# Reshaping a nanobody against the metal binding domain of Ada

The nanobody covers a varied surface on this bacterial Ada domain: a loop near the amino terminus, aromatic side chains on the strands, and a helical patch that is both hydrophobic and acidic. The binding verdicts here rest on predicted structures, so both are computed rather than measured.

Target sequence: MENKSNSKLIWKLVGLNGKIYLSEIPGTIGGNKLTRIYGMLDCQVAVRAIERGGYVNNRIFFLDEKTAIAAGYRPCAACMPEQYAIWKQKS

Starting nanobody: QVQLVETGGGLVQPGGSLRLSCTASGFTVKYFIMTWYRQAPGKQRELVAVIDSGGGSTNYTDSVRGRFTISRDNTKNMVYLQMNSLKPEDTAVYYCNVYGFSSWGQGTQVTVSS

The two are predicted to dock like this:
Amino acid sequence: MENKSNSKLIWKLVGLNGKIYLSEIPGTIGGNKLTRIYGMLDCQVAVRAIERGGYVNNRIFFLDEKTAIAAGYRPCAACMPEQYAIWKQKS
Amino acid sequence: QVQLVETGGGLVQPGGSLRLSCTASGFTVKYFIMTWYRQAPGKQRELVAVIDSGGGSTNYTDSVRGRFTISRDNTKNMVYLQMNSLKPEDTAVYYCNVYGFSSWGQGTQVTVSS
């Protein structure tokens, strides 16, 4: 294989099985592997939690919400309140 | 409260160099994936360079690889784009952002012209 394989942007994402894979498509959902909460990439609660330390290596990314749910994560109550309300009723 | 301010743009001849700076406030650049985008007149904004969180792995589009270098200074909470061997097709407004954030700063104009 003599191709220029590093010409594309590559993203580390978490898949349906909870394992990391390499993707040419960036993720649209963020997650915290310690709390198992998913949410918007720019969620202010997540941003503040990352800033406090402790979670520096806990930040992960999913392709989409469906993947985050399948991986066993629950929605953030702050940035995804409708999804959280649905999840809470079922749990 | 999150704010990103781009500076360092200007007029430069082909083959020249510029260093763009991105000053961040309201968050710590070290903990986030930081990006540079550019938007040429009449074109969509395109991703140019990425620096990963923590250890700072970098990646670039083919059109700038080997000419542009993204870096950050965690003590100053800043991100840089060093641009060498500039070409007329690099003319654009350059923006820095956090990966996945939807709000943008004003950008900084880079013009490469003889």

Numbering runs sequentially along each chain, without an antibody scheme. Every variant is made from the best design so far, the incumbent, and compared with it. All swaps are in the binder.

## Aspartate 52 to glutamate, tyrosine 99 to leucine

With these swaps in place, predicted binding falls sharply. The binder's Tyr99, in CDR3, rests against the target's Trp11, Pro26 and Phe61 and hydrogen bonds to its Gly27 backbone, while Asp52 in CDR2 has no steady partner. The variant cannot be placed reliably. Losing the ring may be costly, but neither swap is tested alone.

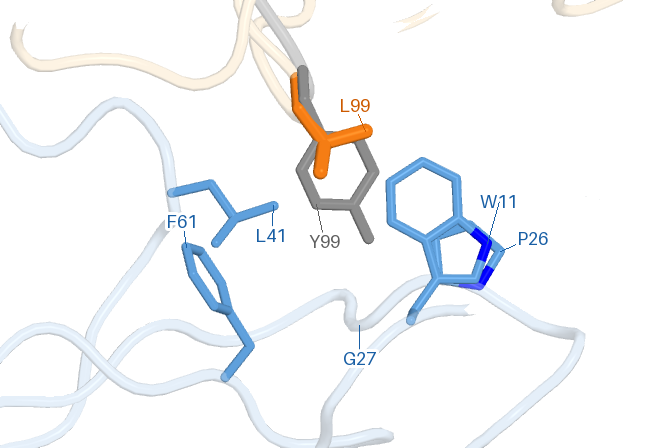
Tyrosine 99 to leucine near the target's Trp11, Pro26 and Phe61, with the old side chain gray, the new one orange and target residues blue. Each close-up shows one of several predicted models, with close polar atoms joined by dashes; the text follows the consensus of the predictions, so the two can differ.

## Glycine 100 to threonine

This CDR3 swap yields a looser binder in the model, with no dependable pose. The binder's Gly100 only grazes the target's Leu41 and Asp42. Having no side chain, it may permit a close approach or backbone shape that threonine hinders.

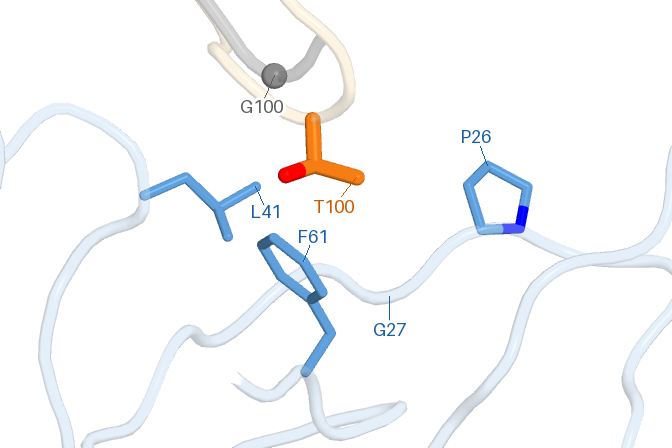
Glycine 100 to threonine, with the target's Pro26, Gly27, Leu41 and Phe61.

## Phenylalanine 27 to asparagine, tyrosine 99 to lysine

Together, these swaps greatly weaken predicted affinity. The binder's Phe27, in CDR1, only brushes the target's Glu51, whereas Tyr99 occupies a largely nonpolar site. A charge there is a plausible liability, though the uncertain pose leaves the cause open.

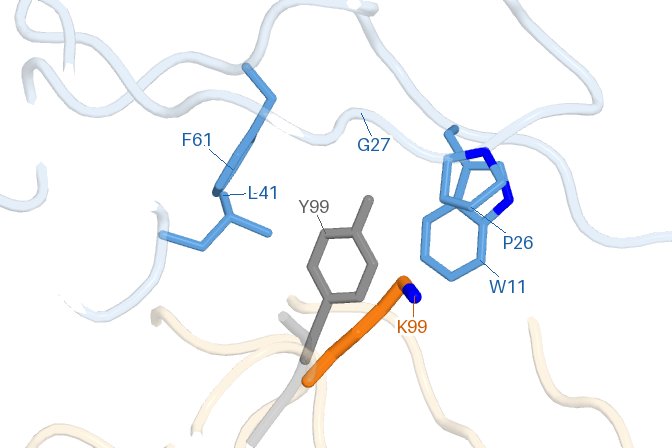
Tyrosine 99 to lysine among the target's Trp11, Pro26, Leu41 and Phe61.

## Valine 50 to asparagine, aspartate 52 to glutamate, serine 53 to aspartate

This CDR2 triple mutant should bind more avidly than the incumbent, and it takes over. The binder's Glu52, one carbon longer than aspartate, forms a new salt bridge with the target's Lys12. Asn50 loosens valine's contact with the target's Trp11, and position 53 still has no steady partner. The binder's Leu47 and Asn59 shift their packing from the target's Leu9 to Ile10. The salt bridge is an appealing explanation, but the credit is shared.

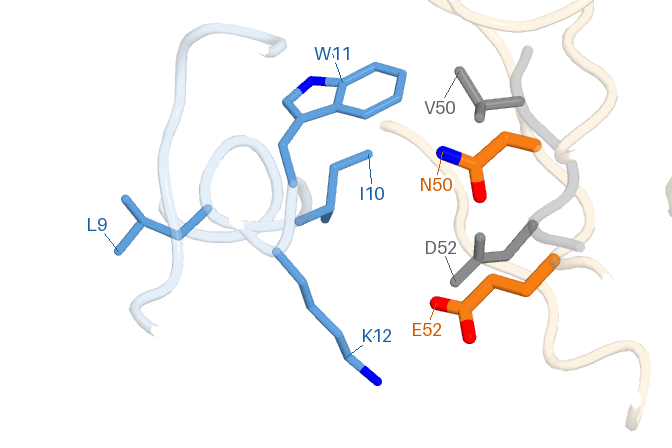
Valine 50 to asparagine and aspartate 52 to glutamate beside the target's Leu9, Ile10, Trp11 and Lys12.

## Phenylalanine 32 to tyrosine, tyrosine 99 to phenylalanine

With this pair in place, predicted binding rises, and both swaps are kept. In CDR1, Tyr32 gives up the target's Val47 but still lies against Ile50 and Glu51, adding a hydrogen bond to the latter. The binder's Phe99 loses the hydrogen bond to the target's Gly27 and the contact with Phe61, packing on Trp11, Pro26, Gly27 and Leu41. In effect, a hydroxyl leaves a greasy site and appears beside a carboxylate, which may suit both.

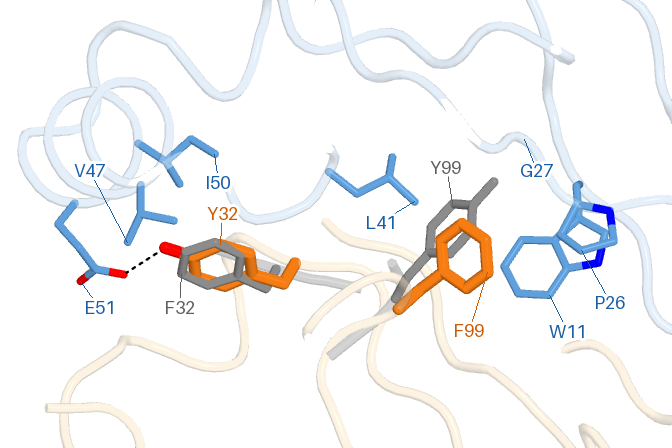
Tyrosine 99 to phenylalanine and phenylalanine 32 to tyrosine, with the target's Trp11, Leu41, Ile50 and Glu51.

## Tyrosine 32 to arginine, serine 102 to asparagine

These swaps yield a far looser binder in the model. They disturb two hydrogen bonds, from the binder's Tyr32 to the target's Glu51 and from Ser102 in CDR3 to the target's Asp42. Arginine could in principle pair with glutamate, yet no convincing complex emerges.

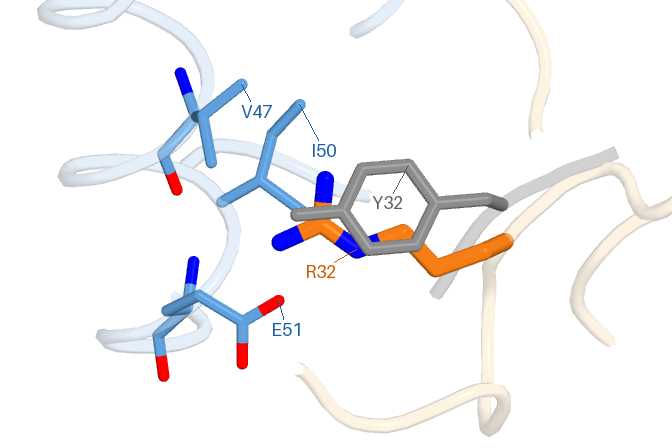
Tyrosine 32 to arginine, laid onto the earlier pose, near the target's Val47, Ile50 and Glu51.

## Glutamate 52 to histidine, glycine 100 to tyrosine

This combination sharply weakens predicted affinity and leaves the pose unresolved. Histidine lacks the negative charge that pairs with the target's Lys12, and tyrosine adds a large ring where there was no side chain. Either could be responsible.

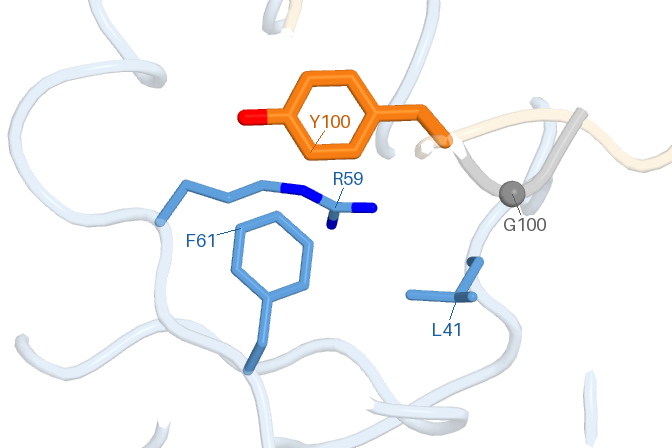
Glycine 100 to tyrosine near the target's Leu41, Arg59 and Phe61.

## Glycine 100 to leucine

The leucine mutant should bind far less avidly than the incumbent. Glycine's light touch on the target's Leu41 and Asp42 gives way to an uncertain pose. Sparse contact evidently need not mean spare room, even beside a hydrophobic target residue.

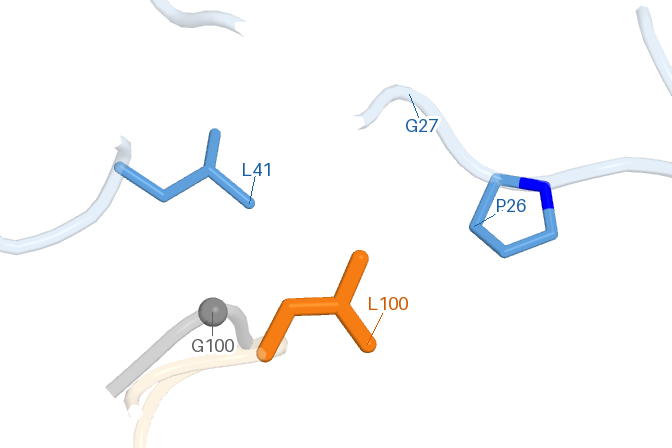
Glycine 100 to leucine, laid onto the earlier pose, with the target's Pro26, Gly27 and Leu41.

## Asparagine 50 to glycine, phenylalanine 99 to tyrosine

With these swaps in place, predicted binding falls steeply. Tyr99 recovers its original contacts, including the hydrogen bond to the target's Gly27. However, Gly50 only skims the target's Leu9, on which Asn50 has come to rest, and the binder's Thr61 loses Leu9 too. Thinner packing may contribute, alongside the restored tyrosine.

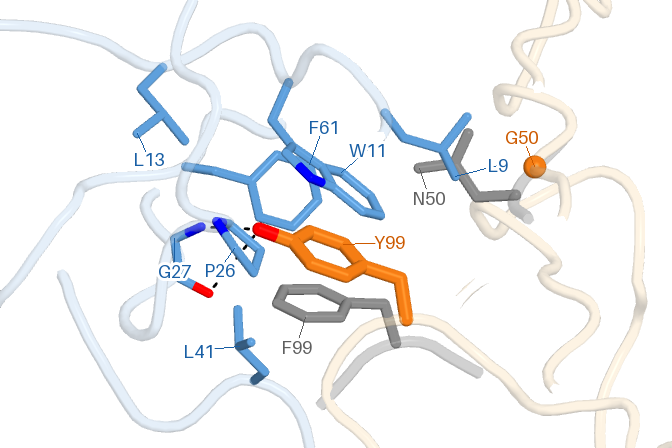
Phenylalanine 99 to tyrosine and asparagine 50 to glycine, with the target's Leu9, Trp11, Pro26 and Gly27.

## Asparagine 59 to glycine

This CDR2 swap yields a tighter binder in the model and becomes the incumbent. The binder's positions 47, 59 and 61 stop packing on the target's Leu9, and its Asp62 loses a hydrogen bond to Ser7. In exchange, the binder's Thr58 hydrogen bonds to the target's Lys4 backbone, while Tyr60 meets the target's Ser5 and pairs backbone to backbone with Ser7. Removing the side chain seems to let the target's loop settle along the nanobody.

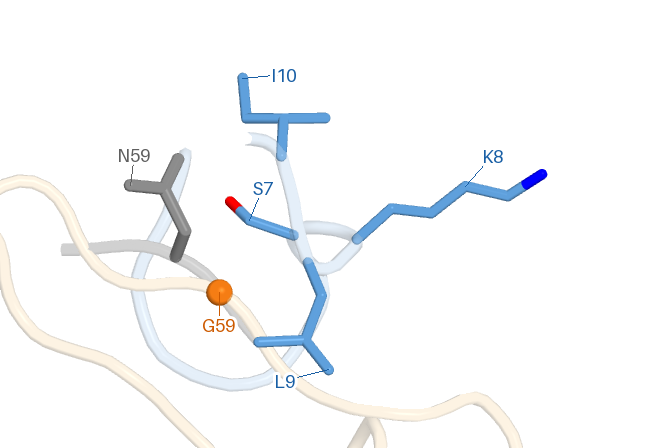
Asparagine 59 to glycine beside the target's Ser7, Lys8, Leu9 and Ile10.

## Tyrosine 32 to phenylalanine, aspartate 53 to serine, phenylalanine 99 to tryptophan

These three swaps weaken predicted affinity. Trp99 retains the target's Trp11, Pro26 and Leu41 and adds a hydrogen bond to the Gly27 backbone, while Ser53 brushes the target's Val56. Phe32 regains the target's Val47 but loses Glu51, and the binder's Glu52 no longer bridges to Lys12. Those polar losses may outweigh the gains.

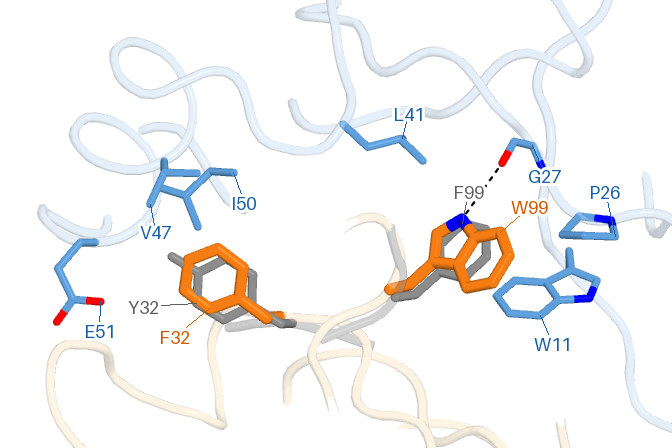
Phenylalanine 99 to tryptophan and tyrosine 32 to phenylalanine, with the target's Trp11, Gly27, Ile50 and Glu51.

## Tyrosine 32 to glycine, glycine 59 to alanine, glycine 100 to tyrosine

This mutant should bind much less avidly than the incumbent. It strips the ring from the target's Ile50 and Glu51 and adds bulk at two binder glycines. Without a trustworthy pose, the effects cannot be separated.

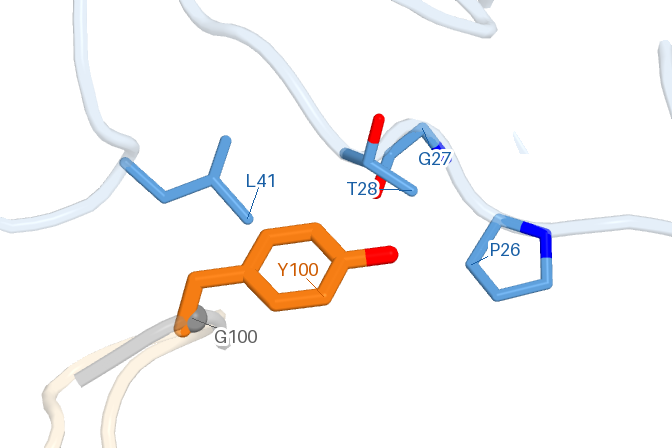
Glycine 100 to tyrosine, laid onto the earlier pose, near the target's Pro26, Gly27, Thr28 and Leu41.

## Tyrosine 31 to glutamate, tyrosine 32 to phenylalanine, serine 102 to isoleucine

With these swaps in place, predicted binding drops heavily, and no firm pose is found. The binder's Tyr31, in CDR1, covers the target's Ile50, Glu51 and Val56, so glutamate there could meet a like charge. The other swaps remove hydroxyls from positions that hydrogen bond to the target's Glu51 and Asp42.

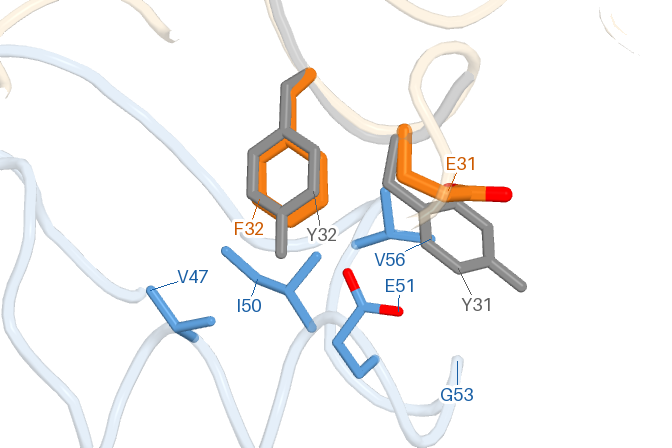
Tyrosine 32 to phenylalanine and tyrosine 31 to glutamate, laid onto the earlier pose, beside the target's Ile50, Glu51 and Val56.

## Glycine 100 to threonine on the current incumbent

The swap again yields a looser binder in the model. This time Thr100 packs against the target's Asp42, but the pose shifts. The binder's Asn50 trades the target's Leu9 and Trp11 for Ile10, and Thr58 loses its bond to the target's Lys4. A local gain appears to unsettle distant contacts.

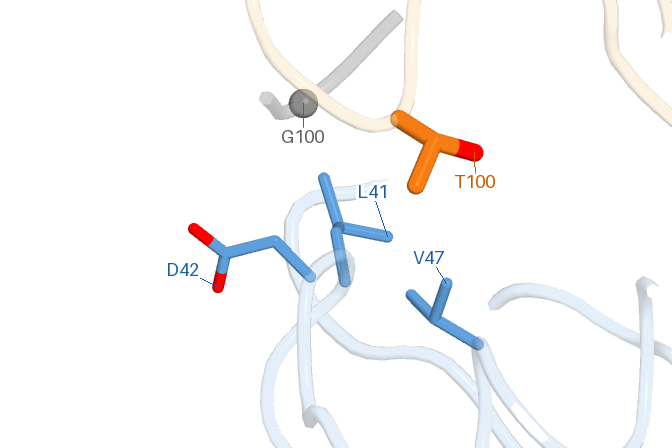
Glycine 100 to threonine near the target's Leu41, Asp42 and Val47.

## Tyrosine 31 to methionine

This swap greatly weakens predicted affinity. Met31 keeps the target's Ile50 but loses Glu51 and Val56, although the binder's Ile33 gains a contact with Trp11. A flexible hydrophobic chain apparently cannot span the patch as a flat ring does.

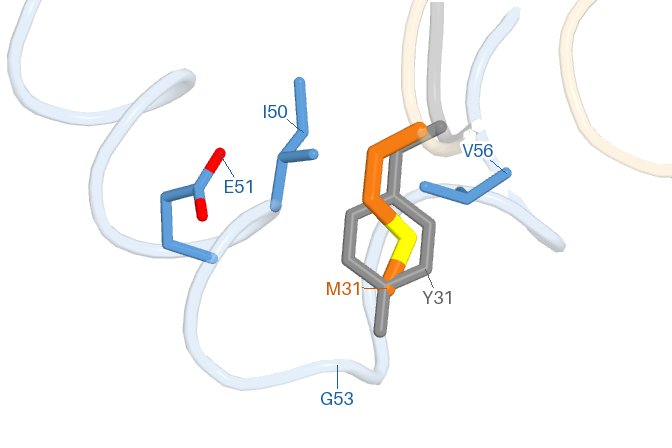
Tyrosine 31 to methionine beside the target's Ile50, Glu51, Gly53 and Val56.

## Phenylalanine 27 to aspartate, tyrosine 32 to isoleucine, isoleucine 33 to valine

This CDR1 mutant should bind far less avidly than the incumbent. Asp27 has no steady partner, Ile32 holds only the target's Ile50, and Val33 loosens isoleucine's grip on the target's Phe61. The pose moves, costing the binder's Thr28 its hydrogen bonds to Glu51 and Tyr31 its contact with Ile50. New packing from CDR3 does not appear to compensate.

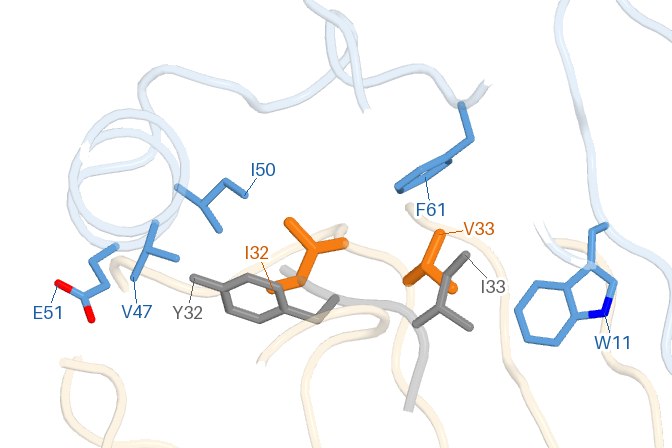
Tyrosine 32 to isoleucine and isoleucine 33 to valine, with the target's Trp11, Ile50, Glu51 and Phe61.

## The resulting design

The best design is the variant that introduces Gly59, also carrying Tyr32, Asn50, Glu52, Asp53 and Phe99. Its interface is confidently modelled, and its predicted binding far exceeds that of the starting nanobody.

Final sequence: QVQLVETGGGLVQPGGSLRLSCTASGFTVKYYIMTWYRQAPGKQRELVANIEDGGGSTGYTDSVRGRFTISRDNTKNMVYLQMNSLKPEDTAVYYCNVFGFSSWGQGTQVTVSS

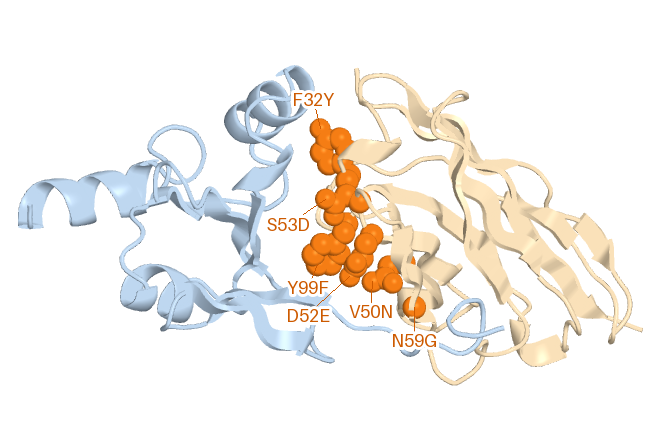
The final complex, with the target pale blue, the binder pale orange and side chains that differ from the start as orange spheres.

## What this target wants

On the target's helical patch, the predictions favor binder tyrosines at 31 and 32, with Thr28 and Tyr32 hydrogen bonding to Glu51. They favor a ring at 99, phenylalanine in the best design, against the target's Trp11, Pro26 and Leu41. The binder's Ile33 covers the target's Phe61, and Phe101 covers its Asp42 and Val47.

The preferred polar pairings join the binder's Glu52 to the target's Lys12 and its Ser102 to Asp42, though neither is tested alone. Glycine is favored at binder position 59, apparently making way for backbone bonds to the target's amino-terminal loop.

The clearest things to avoid, according to the predictions, are adding a side chain at 100 and losing the ring at 31. Combinations that put nonaromatic residues at 32 or 99 also fare poorly.